The target is 50S ribosomal protein L7/L12 from Bacteria candidate phyla.

Target sequence: MPNKKISKTKLLTLKSELERLESTILRIKQTINEIITPEMQAEETGEQIIEGIFDGEFMVKDEKKYPIPPNYASKSKLVQGDKMKLKILADGSFIYKQIEPVERKNLVGVLEEDEKGYKVRVKDRSYRVLLASITYYNAQAGDNISIIVPENEDSKWAAVEGLV

Starting minibinder: STEMLVPRLKLLLDWAEEKITRIEKHDHSERVKRLRRDFLAARARFKELRSRFRMIMAEINGTEPEPDQ

Here is the predicted structure of the unmutated complex.
């Protein structure tokens, strides 16, 4: 209650500080790209490739979480368990690609909201869904939602296919 | 979101460290020394903010803070 409200205020302040730091890091990236030459880069393969498993929000490799843009994940209908690739280009650009999707099935459930975000209830199970998907469809709690989950494995997360 | 920003900044800092190290093998100018100093300050600030983020999330969730990556 009061402690949770204070913690959310702290989170907003932290977000502002992180955004300011992001600006600083992007300036460092720009300076690097202005200084570095092809000769300096000739000793490397040029690209770093990281492969991991989509956990519903992030790509996970060796217990480390890698960012997946939520709009990309939502539009691409990424499903928990999908094998993903992150390519980091020489200039520091990130490129994401799904390389091995899990087998999938569709379910219909009712959208619910709790303190952790959004979930879709199907009988006695619930699945977390990305906020980006809910925002895209302008969905509200109580709406019937078509979701996509792994066919052969339980999951905590589901992709949103659309409103029903 | 804040949860996605932290790992994004980590990736950028890791990329930057590798590139700065490579630059330093070939370029010893004051510009590169300043770049290294600015990078170190940014990385230190990131570690501080990541620690605060984990503490805040633990307070919100009623759990122990997650360990650093």
């Amino acid at each position: 209650m009061p402690n949770k409200k204070i913690s959310k205020t702290k989170l907003l302040t932290l977000k502002s500080e992180l955004e300011r730091l992001e600006s600083t890091i992007l300036r460092i990236k720009q300076t690097i790209n202005e200084i570095i030459t092809p000769e300096m880069q000739a000793e490397e393969t040029g690209e770093q490739i990281i492969e991991g498993i989509f956990d519903g929000e992030f790509m996970v490799k060796d217990e480390k979480k890698y960012p997946i843009p939520p709009n990309y994940a939502s539009k691409s209908k990424l499903v928990q368990g999908d094998k993903m690739k992150l390519k980091i280009l020489a200039d520091g650009s990130f490129i994401y690609k799904q390389i091995e999707p899990v087998e999938r099935k569709n379910l219909v459930g009712v959208l619910e909201e709790d303190e952790k975000g959004y979930k879709v209830r199907v009988k006695d199970r619930s699945y977390r869904v990305l906020l980006a998907s809910i925002t895209y469809y302008n969905a509200q709690a109580g709406d019937n939602i078509s979701i996509i989950v792994p066919e052969n494995e339980d999951s905590k997360w589901a992709a949103v296919e659309g409103l029903v | 979101s804040t949860e996605m920003l932290v790992p994004r900044l980590k990736l950028l800092l890791d990329w930057a460290e590798e590139k700065i190290t490579r630059i330093e093998k070939h370029d010893h100018s004051e510009r590169v020394k300043r770049l290294r100093r600015d990078f170190l300050a940014a990385r230190a600030r990131f570690k501080e903010l990541r620690s605060r983020f984990r503490m805040i999330m633990a307070e919100i969730n009623g759990t122990e803070p997650e360990p650093d990556q």

Every structure here is computed, and each substitution's effect is inferred from a prediction rather than measured.

The first mutant changes leucine 5 to valine in the binder's first helix, where the leucine rests against the target's Leu18, Glu19 and Glu22. It is predicted to bind as strongly as the starting design, which remains the baseline. The shorter valine only grazes Leu18 and Glu22, suggesting that close packing here contributes little.

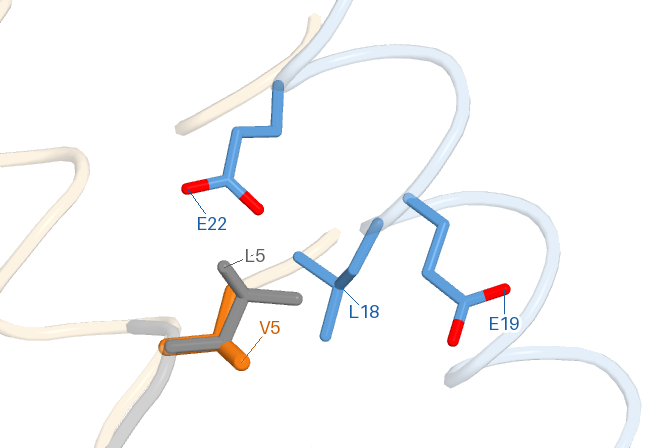
Leucine 5 to valine near Leu18, Glu19 and Glu22, with the old side chain in gray, the new one in orange and target residues in blue. These views use one predicted model apiece and draw its polar contacts as dashes; a bond that most other predictions lack is treated as absent in the text.

Further along that helix, histidine 26 lies against the target's Met40. Changing it to tyrosine is expected to leave the binder just as able to bind, so histidine stays. Tyrosine also meets Met40, while the binder's Arg22 trades its packing on the target's Glu44 for a hydrogen bond to Met40's backbone. Either ring seems adequate.

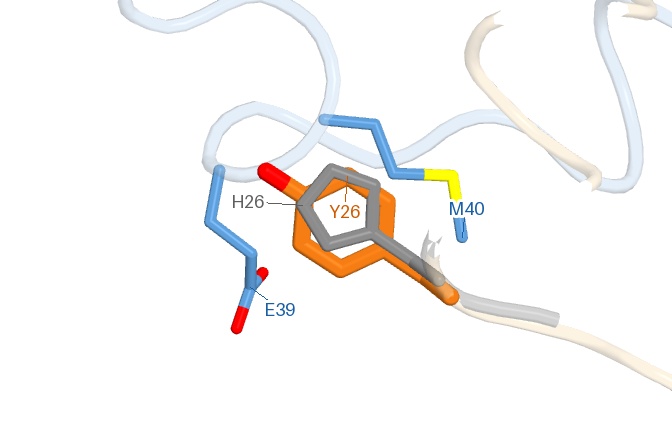
Histidine 26 to tyrosine, with the target's Glu39 and Met40.

In the binder's second helix, arginine 52 touches the target's Leu14 and forms a salt bridge with Glu17. The arginine 52 to valine mutant, set against the baseline, is predicted to be an equivalent binder and is not kept. Valine preserves only the Leu14 contact, so the charge pair appears dispensable.

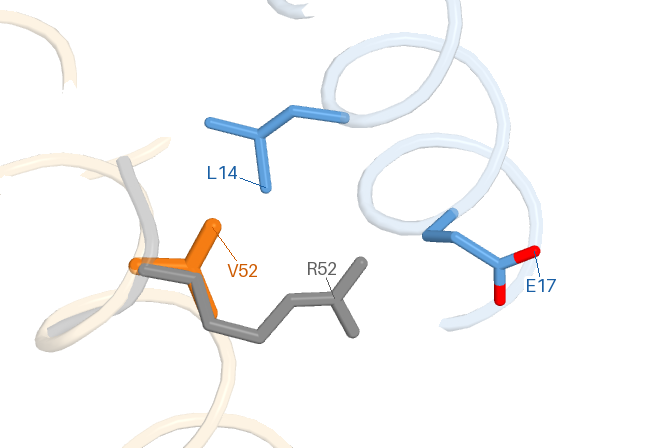
Arginine 52 to valine, with the target's Leu14 and Glu17.

The binder's methionine 4 nestles against the target's Phe58, Pro67 and Ile68. With methionine 4 to valine, predicted binding holds steady, and the baseline is unchanged. Valine touches Pro67 and Pro70 instead, perhaps exchanging one set of nonpolar contacts for a comparable one.

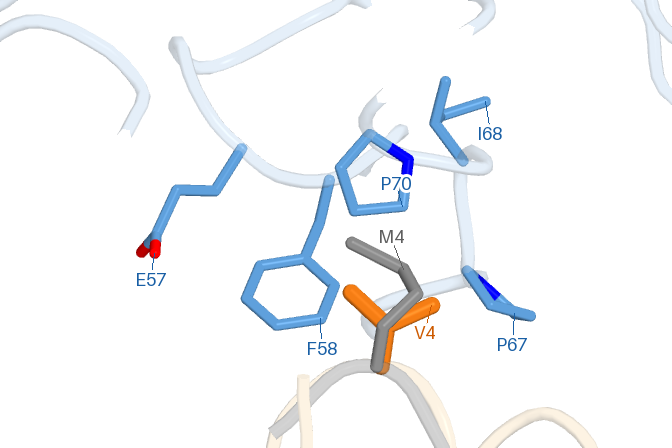
Methionine 4 to valine, with the target's Glu57, Phe58, Pro67, Ile68 and Pro70.

Arginine 45, on the second helix, pairs with the target's Glu17 and leans on Leu21. Changing it to lysine seems not to matter for predicted binding, so arginine remains. Lysine makes the same contacts, as might be expected of another long, positively charged side chain.

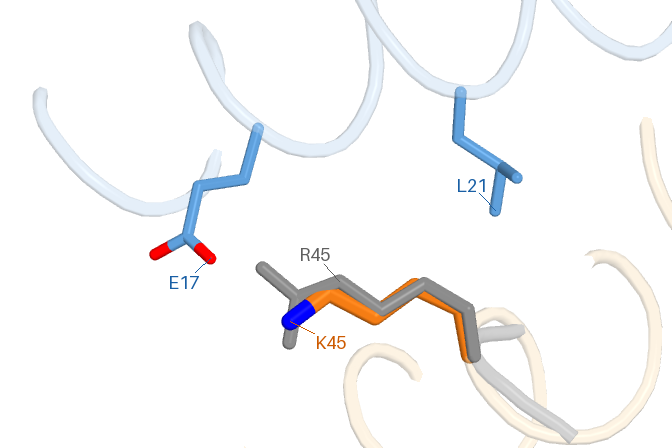
Arginine 45 to lysine, with the target's Glu17 and Leu21.

Next comes arginine 52 to glutamate, reversing the charge of the binder residue that meets the target's Leu14 and Glu17. This mutant is computed to bind as strongly as the baseline, which stands. Like valine, glutamate keeps Leu14 and loses the salt bridge, further evidence that charge matters little here.

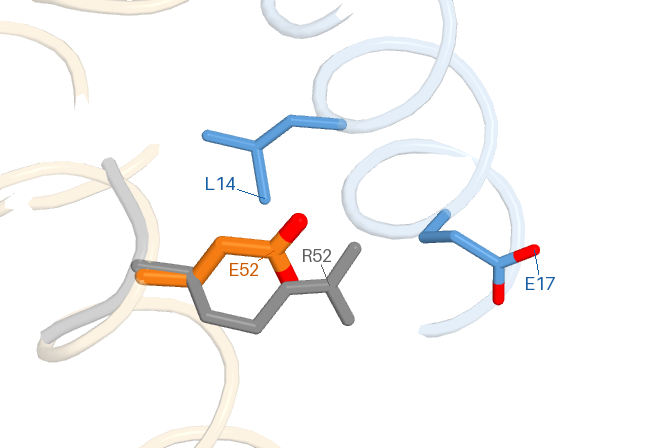
Arginine 52 to glutamate, with the target's Leu14 and Glu17.

Its neighbor in the binder, phenylalanine 53, sits against the target's Leu11 and Leu14. The phenylalanine 53 to methionine mutant is expected to be just as able to bind, and is set aside. Methionine reaches both leucines, and the binder's Thr2 picks up the target's Lys15. A flexible hydrophobic chain can apparently stand in for the ring.

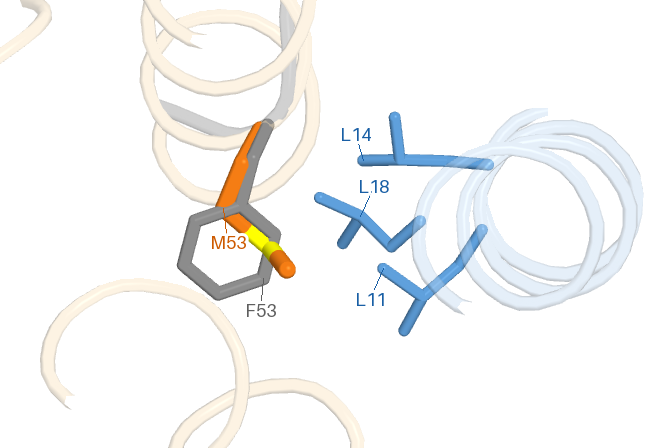
Phenylalanine 53 to methionine, with the target's Leu11, Leu14 and Leu18.

Back on the first helix, isoleucine 23 covers a greasy target patch of Ile32, Ile35, Ile36 and Met40. Set against the baseline, the isoleucine 23 to valine mutant is an equivalent binder in the prediction, so isoleucine stays. Valine reaches only Ile35 and Ile36, which suggests that the patch need not be fully covered from here.

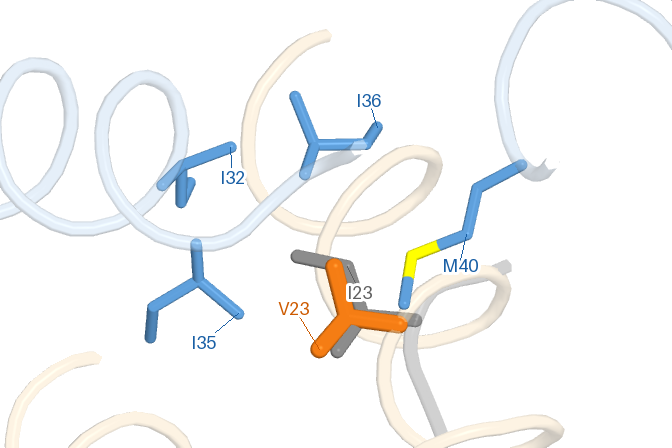
Isoleucine 23 to valine, with the target's Ile32, Ile35, Ile36 and Met40.

The binder's valine 6 touches the target's Leu18. With valine 6 to leucine, modelled binding is about level, and the baseline holds. Leucine finds no partner beyond Leu18, while the binder's Ile56 slips off the target's Leu14. The extra bulk seems to buy nothing.

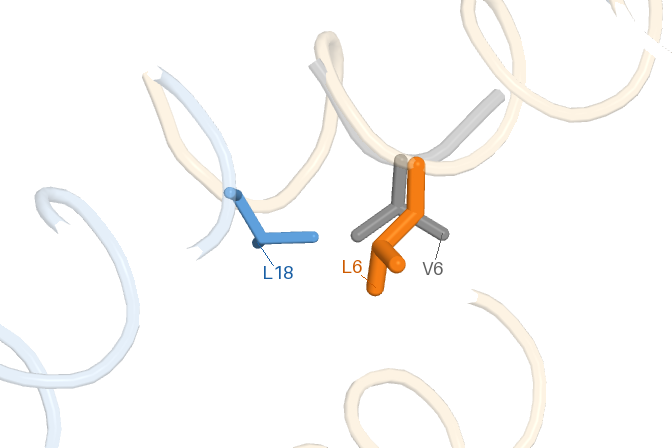
Valine 6 to leucine, with the target's Leu18.

Isoleucine 23 to glutamine puts a polar binder side chain against the target's Ile32, Ile35, Ile36 and Met40. The substitution seems to make no difference to predicted binding and is dropped. Glutamine keeps Ile36 and hydrogen bonds to the target's Glu39, as does the binder's His26, which leaves Met40. The binder's Glu18 also moves away from the target's Glu44, and Arg22 stops packing against it. Polar gains may offset the lost packing.

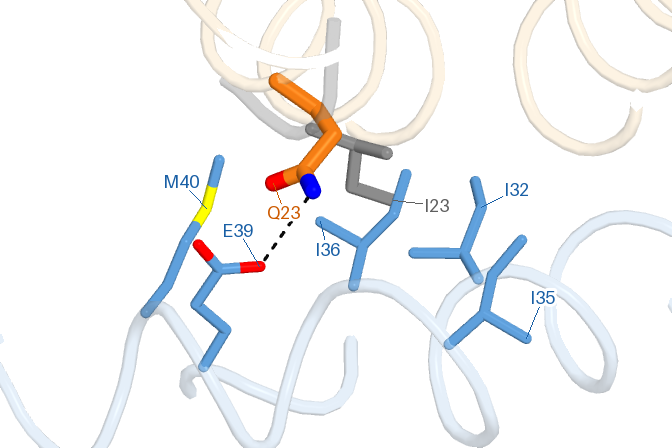
Isoleucine 23 to glutamine, with the target's Ile32, Ile35, Ile36, Glu39 and Met40.

Arginine 8, in the first helix, forms a salt bridge with the target's Glu22 and rests on Pro67. The arginine 8 to tyrosine mutant is predicted to bind more strongly, and it becomes the baseline. Tyrosine gives up the salt bridge but packs against Glu22, Pro67 and now Phe94. Proline and phenylalanine are good partners for an aromatic ring, and burying that surface is likely worth more than the charge pair.

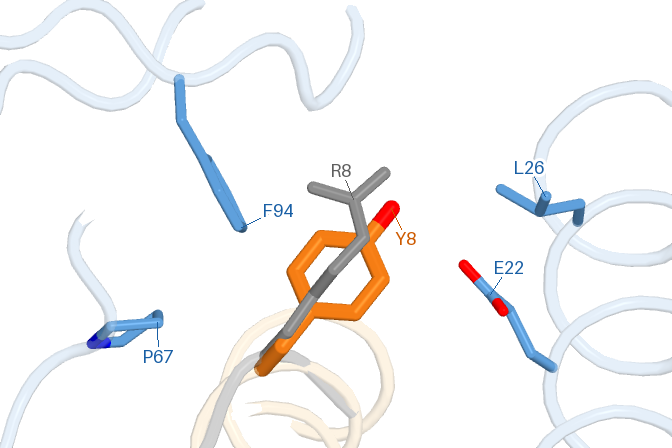
Arginine 8 to tyrosine, with the target's Glu22, Leu26, Pro67 and Phe94.

With Tyr8 in place, arginine 52 to glutamate is tried again, the arginine still contacting the target's Leu14 and Glu17. The mutant is expected to bind just as well as the new baseline and is not carried forward. Again only the Leu14 contact survives, so the indifference to charge seems to persist.

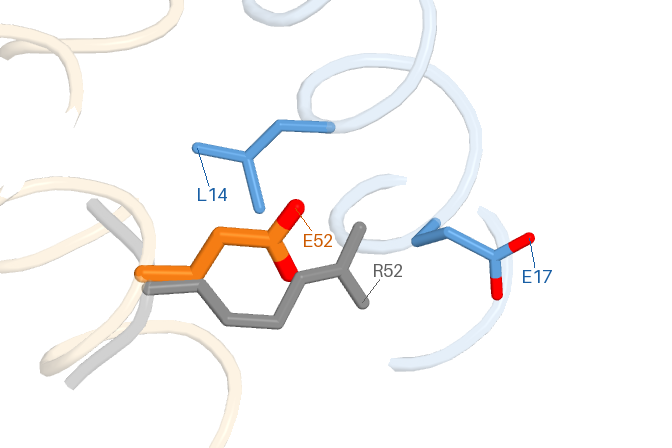
Arginine 52 to glutamate, shown again with the target's Leu14 and Glu17.

Near the end of the second helix, glutamate 59 hydrogen bonds to the target's Ser7 and pairs with Lys10. The glutamate 59 to leucine mutant is computed to be the baseline's equal, so glutamate stays. Leucine makes no consistent contact with the target, implying that those polar links add little, perhaps because water competes for them.

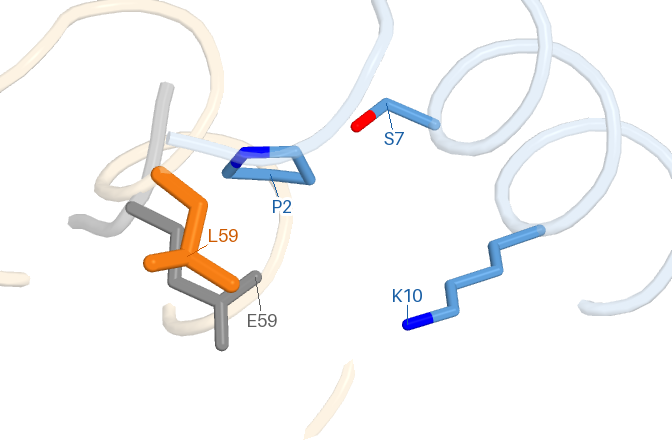
Glutamate 59 to leucine, with the target's Pro2, Ser7 and Lys10.

Next door, the binder's isoleucine 60 touches the target's Ser7. With isoleucine 60 to methionine, predicted binding holds steady, and the baseline carries on. Methionine still meets Ser7, though the binder's Met57 loses the target's Leu11 and Glu59 loses its hydrogen bond to Ser7. This end of the helix appears forgiving.

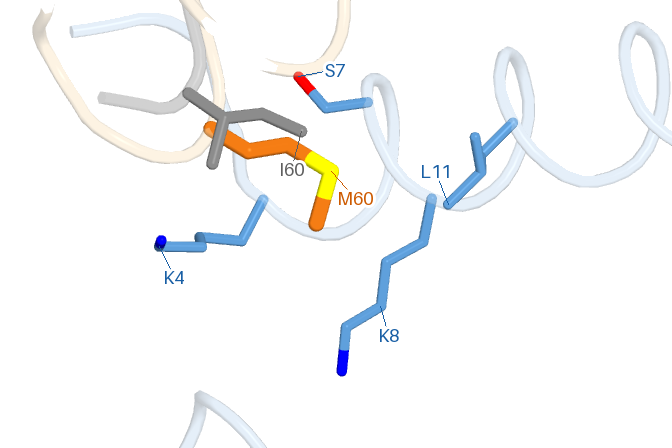
Isoleucine 60 to methionine, with the target's Lys4, Ser7, Lys8 and Leu11.

Glutamate 18, in the first helix, sits close to another negative charge, the target's Glu44. Changing it to proline seems to help predicted binding, and Pro18 joins Tyr8 in the baseline. Proline itself has no lasting target contact. However, the binder's Lys19 regains a salt bridge with Glu44 and adds a hydrogen bond to the backbone of the target's Ala90, while the binder's Leu11 reaches the target's Ile88.

Relief of charge repulsion is a plausible reason, though the two glutamates also parted in the glutamine 23 mutant without a net gain. Proline tends to bend helices, so a change in shape may contribute too.

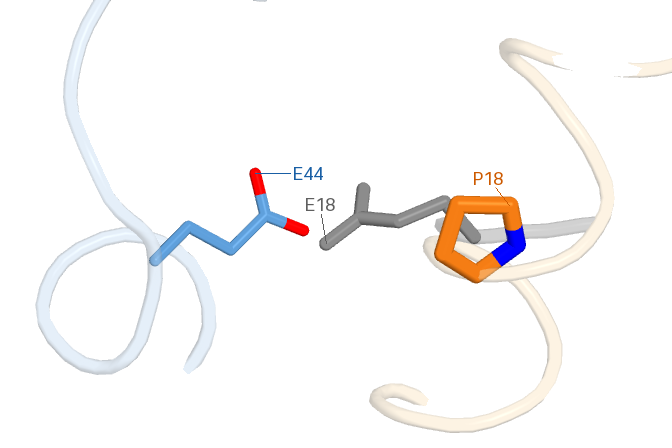
Glutamate 18 to proline, with the target's Glu44.

Earlier in that helix, proline 7 lies against the target's Phe58 and Pro67. The proline 7 to leucine mutant is predicted to bind more strongly, and it takes over as the baseline. Leucine keeps both contacts and extends to Lys65. The binder's Glu3 moves away from the target's like-charged Glu57 to touch Phe58 and form a salt bridge with Lys65. The binder's Thr2 also gains the target's Leu14, while Glu59 loses its hydrogen bond to Ser7. A larger, helix-friendly hydrophobic residue likely seats this end of the binder better.

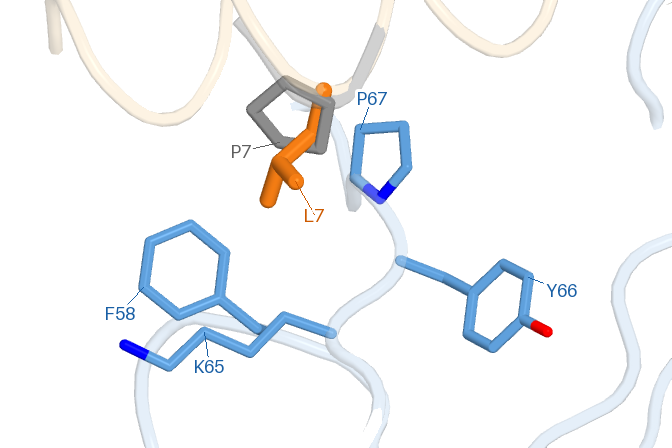
Proline 7 to leucine, with the target's Phe58, Lys65, Tyr66 and Pro67.

Histidine 26 to tyrosine returns on this baseline, where the histidine both touches the target's Met40 and hydrogen bonds to Glu43. The substitution is expected to leave the binder just as able to bind, so histidine is retained. Tyrosine keeps Met40 but loses the hydrogen bond, and the binder's Ile23 regains Met40, possibly an even trade.

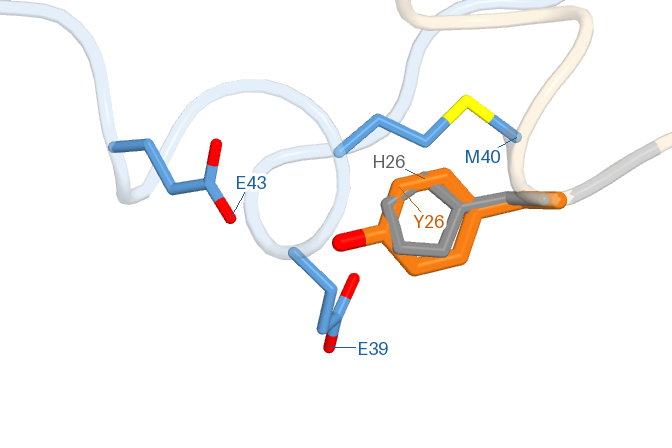
Histidine 26 to tyrosine, with the target's Glu39, Met40 and Glu43.

The best design overall combines arginine 8 to tyrosine, glutamate 18 to proline and proline 7 to leucine. It is predicted to bind far better than the starting design, with a confidently modelled interface.

Final sequence: STEMLVLYLKLLLDWAEPKITRIEKHDHSERVKRLRRDFLAARARFKELRSRFRMIMAEINGTEPEPDQ

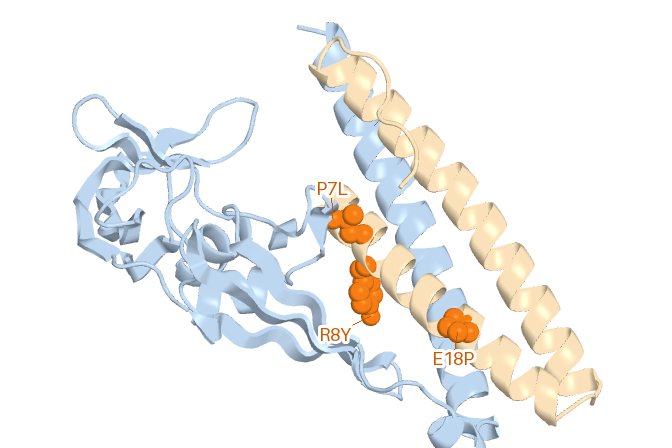
The final complex, with the target in pale blue, the binder in pale orange and the side chains that differ from the start as orange spheres.

For this target, the predictions favor a largely hydrophobic face, with the gains coming from the binder's first helix. They favor leucine at position 7 against the target's Phe58, Lys65 and Pro67, and tyrosine at 8 against Glu22, Pro67 and Phe94. At 18 they prefer proline to glutamate, with Lys19 pairing with the target's Glu44, although other neutral residues are untested.

The modelled interface also rests on positions that were never varied. The binder's Leu9, Leu11, Leu12 and Trp15 cover target residues including Ile25, Ile32 and Phe94, while Leu35 and Leu49 line the target's long helix. Large nonpolar side chains look appropriate there.

Positions 4, 5, 6, 23, 26, 45, 52, 53, 59 and 60 tolerate the substitutions tried, and the salt bridges from 52 and 59 appear optional. The predictions suggest avoiding acidic side chains close to the target's Glu44 or Glu57, a proline at position 7, and a salt bridge at position 8 where an aromatic ring could pack instead.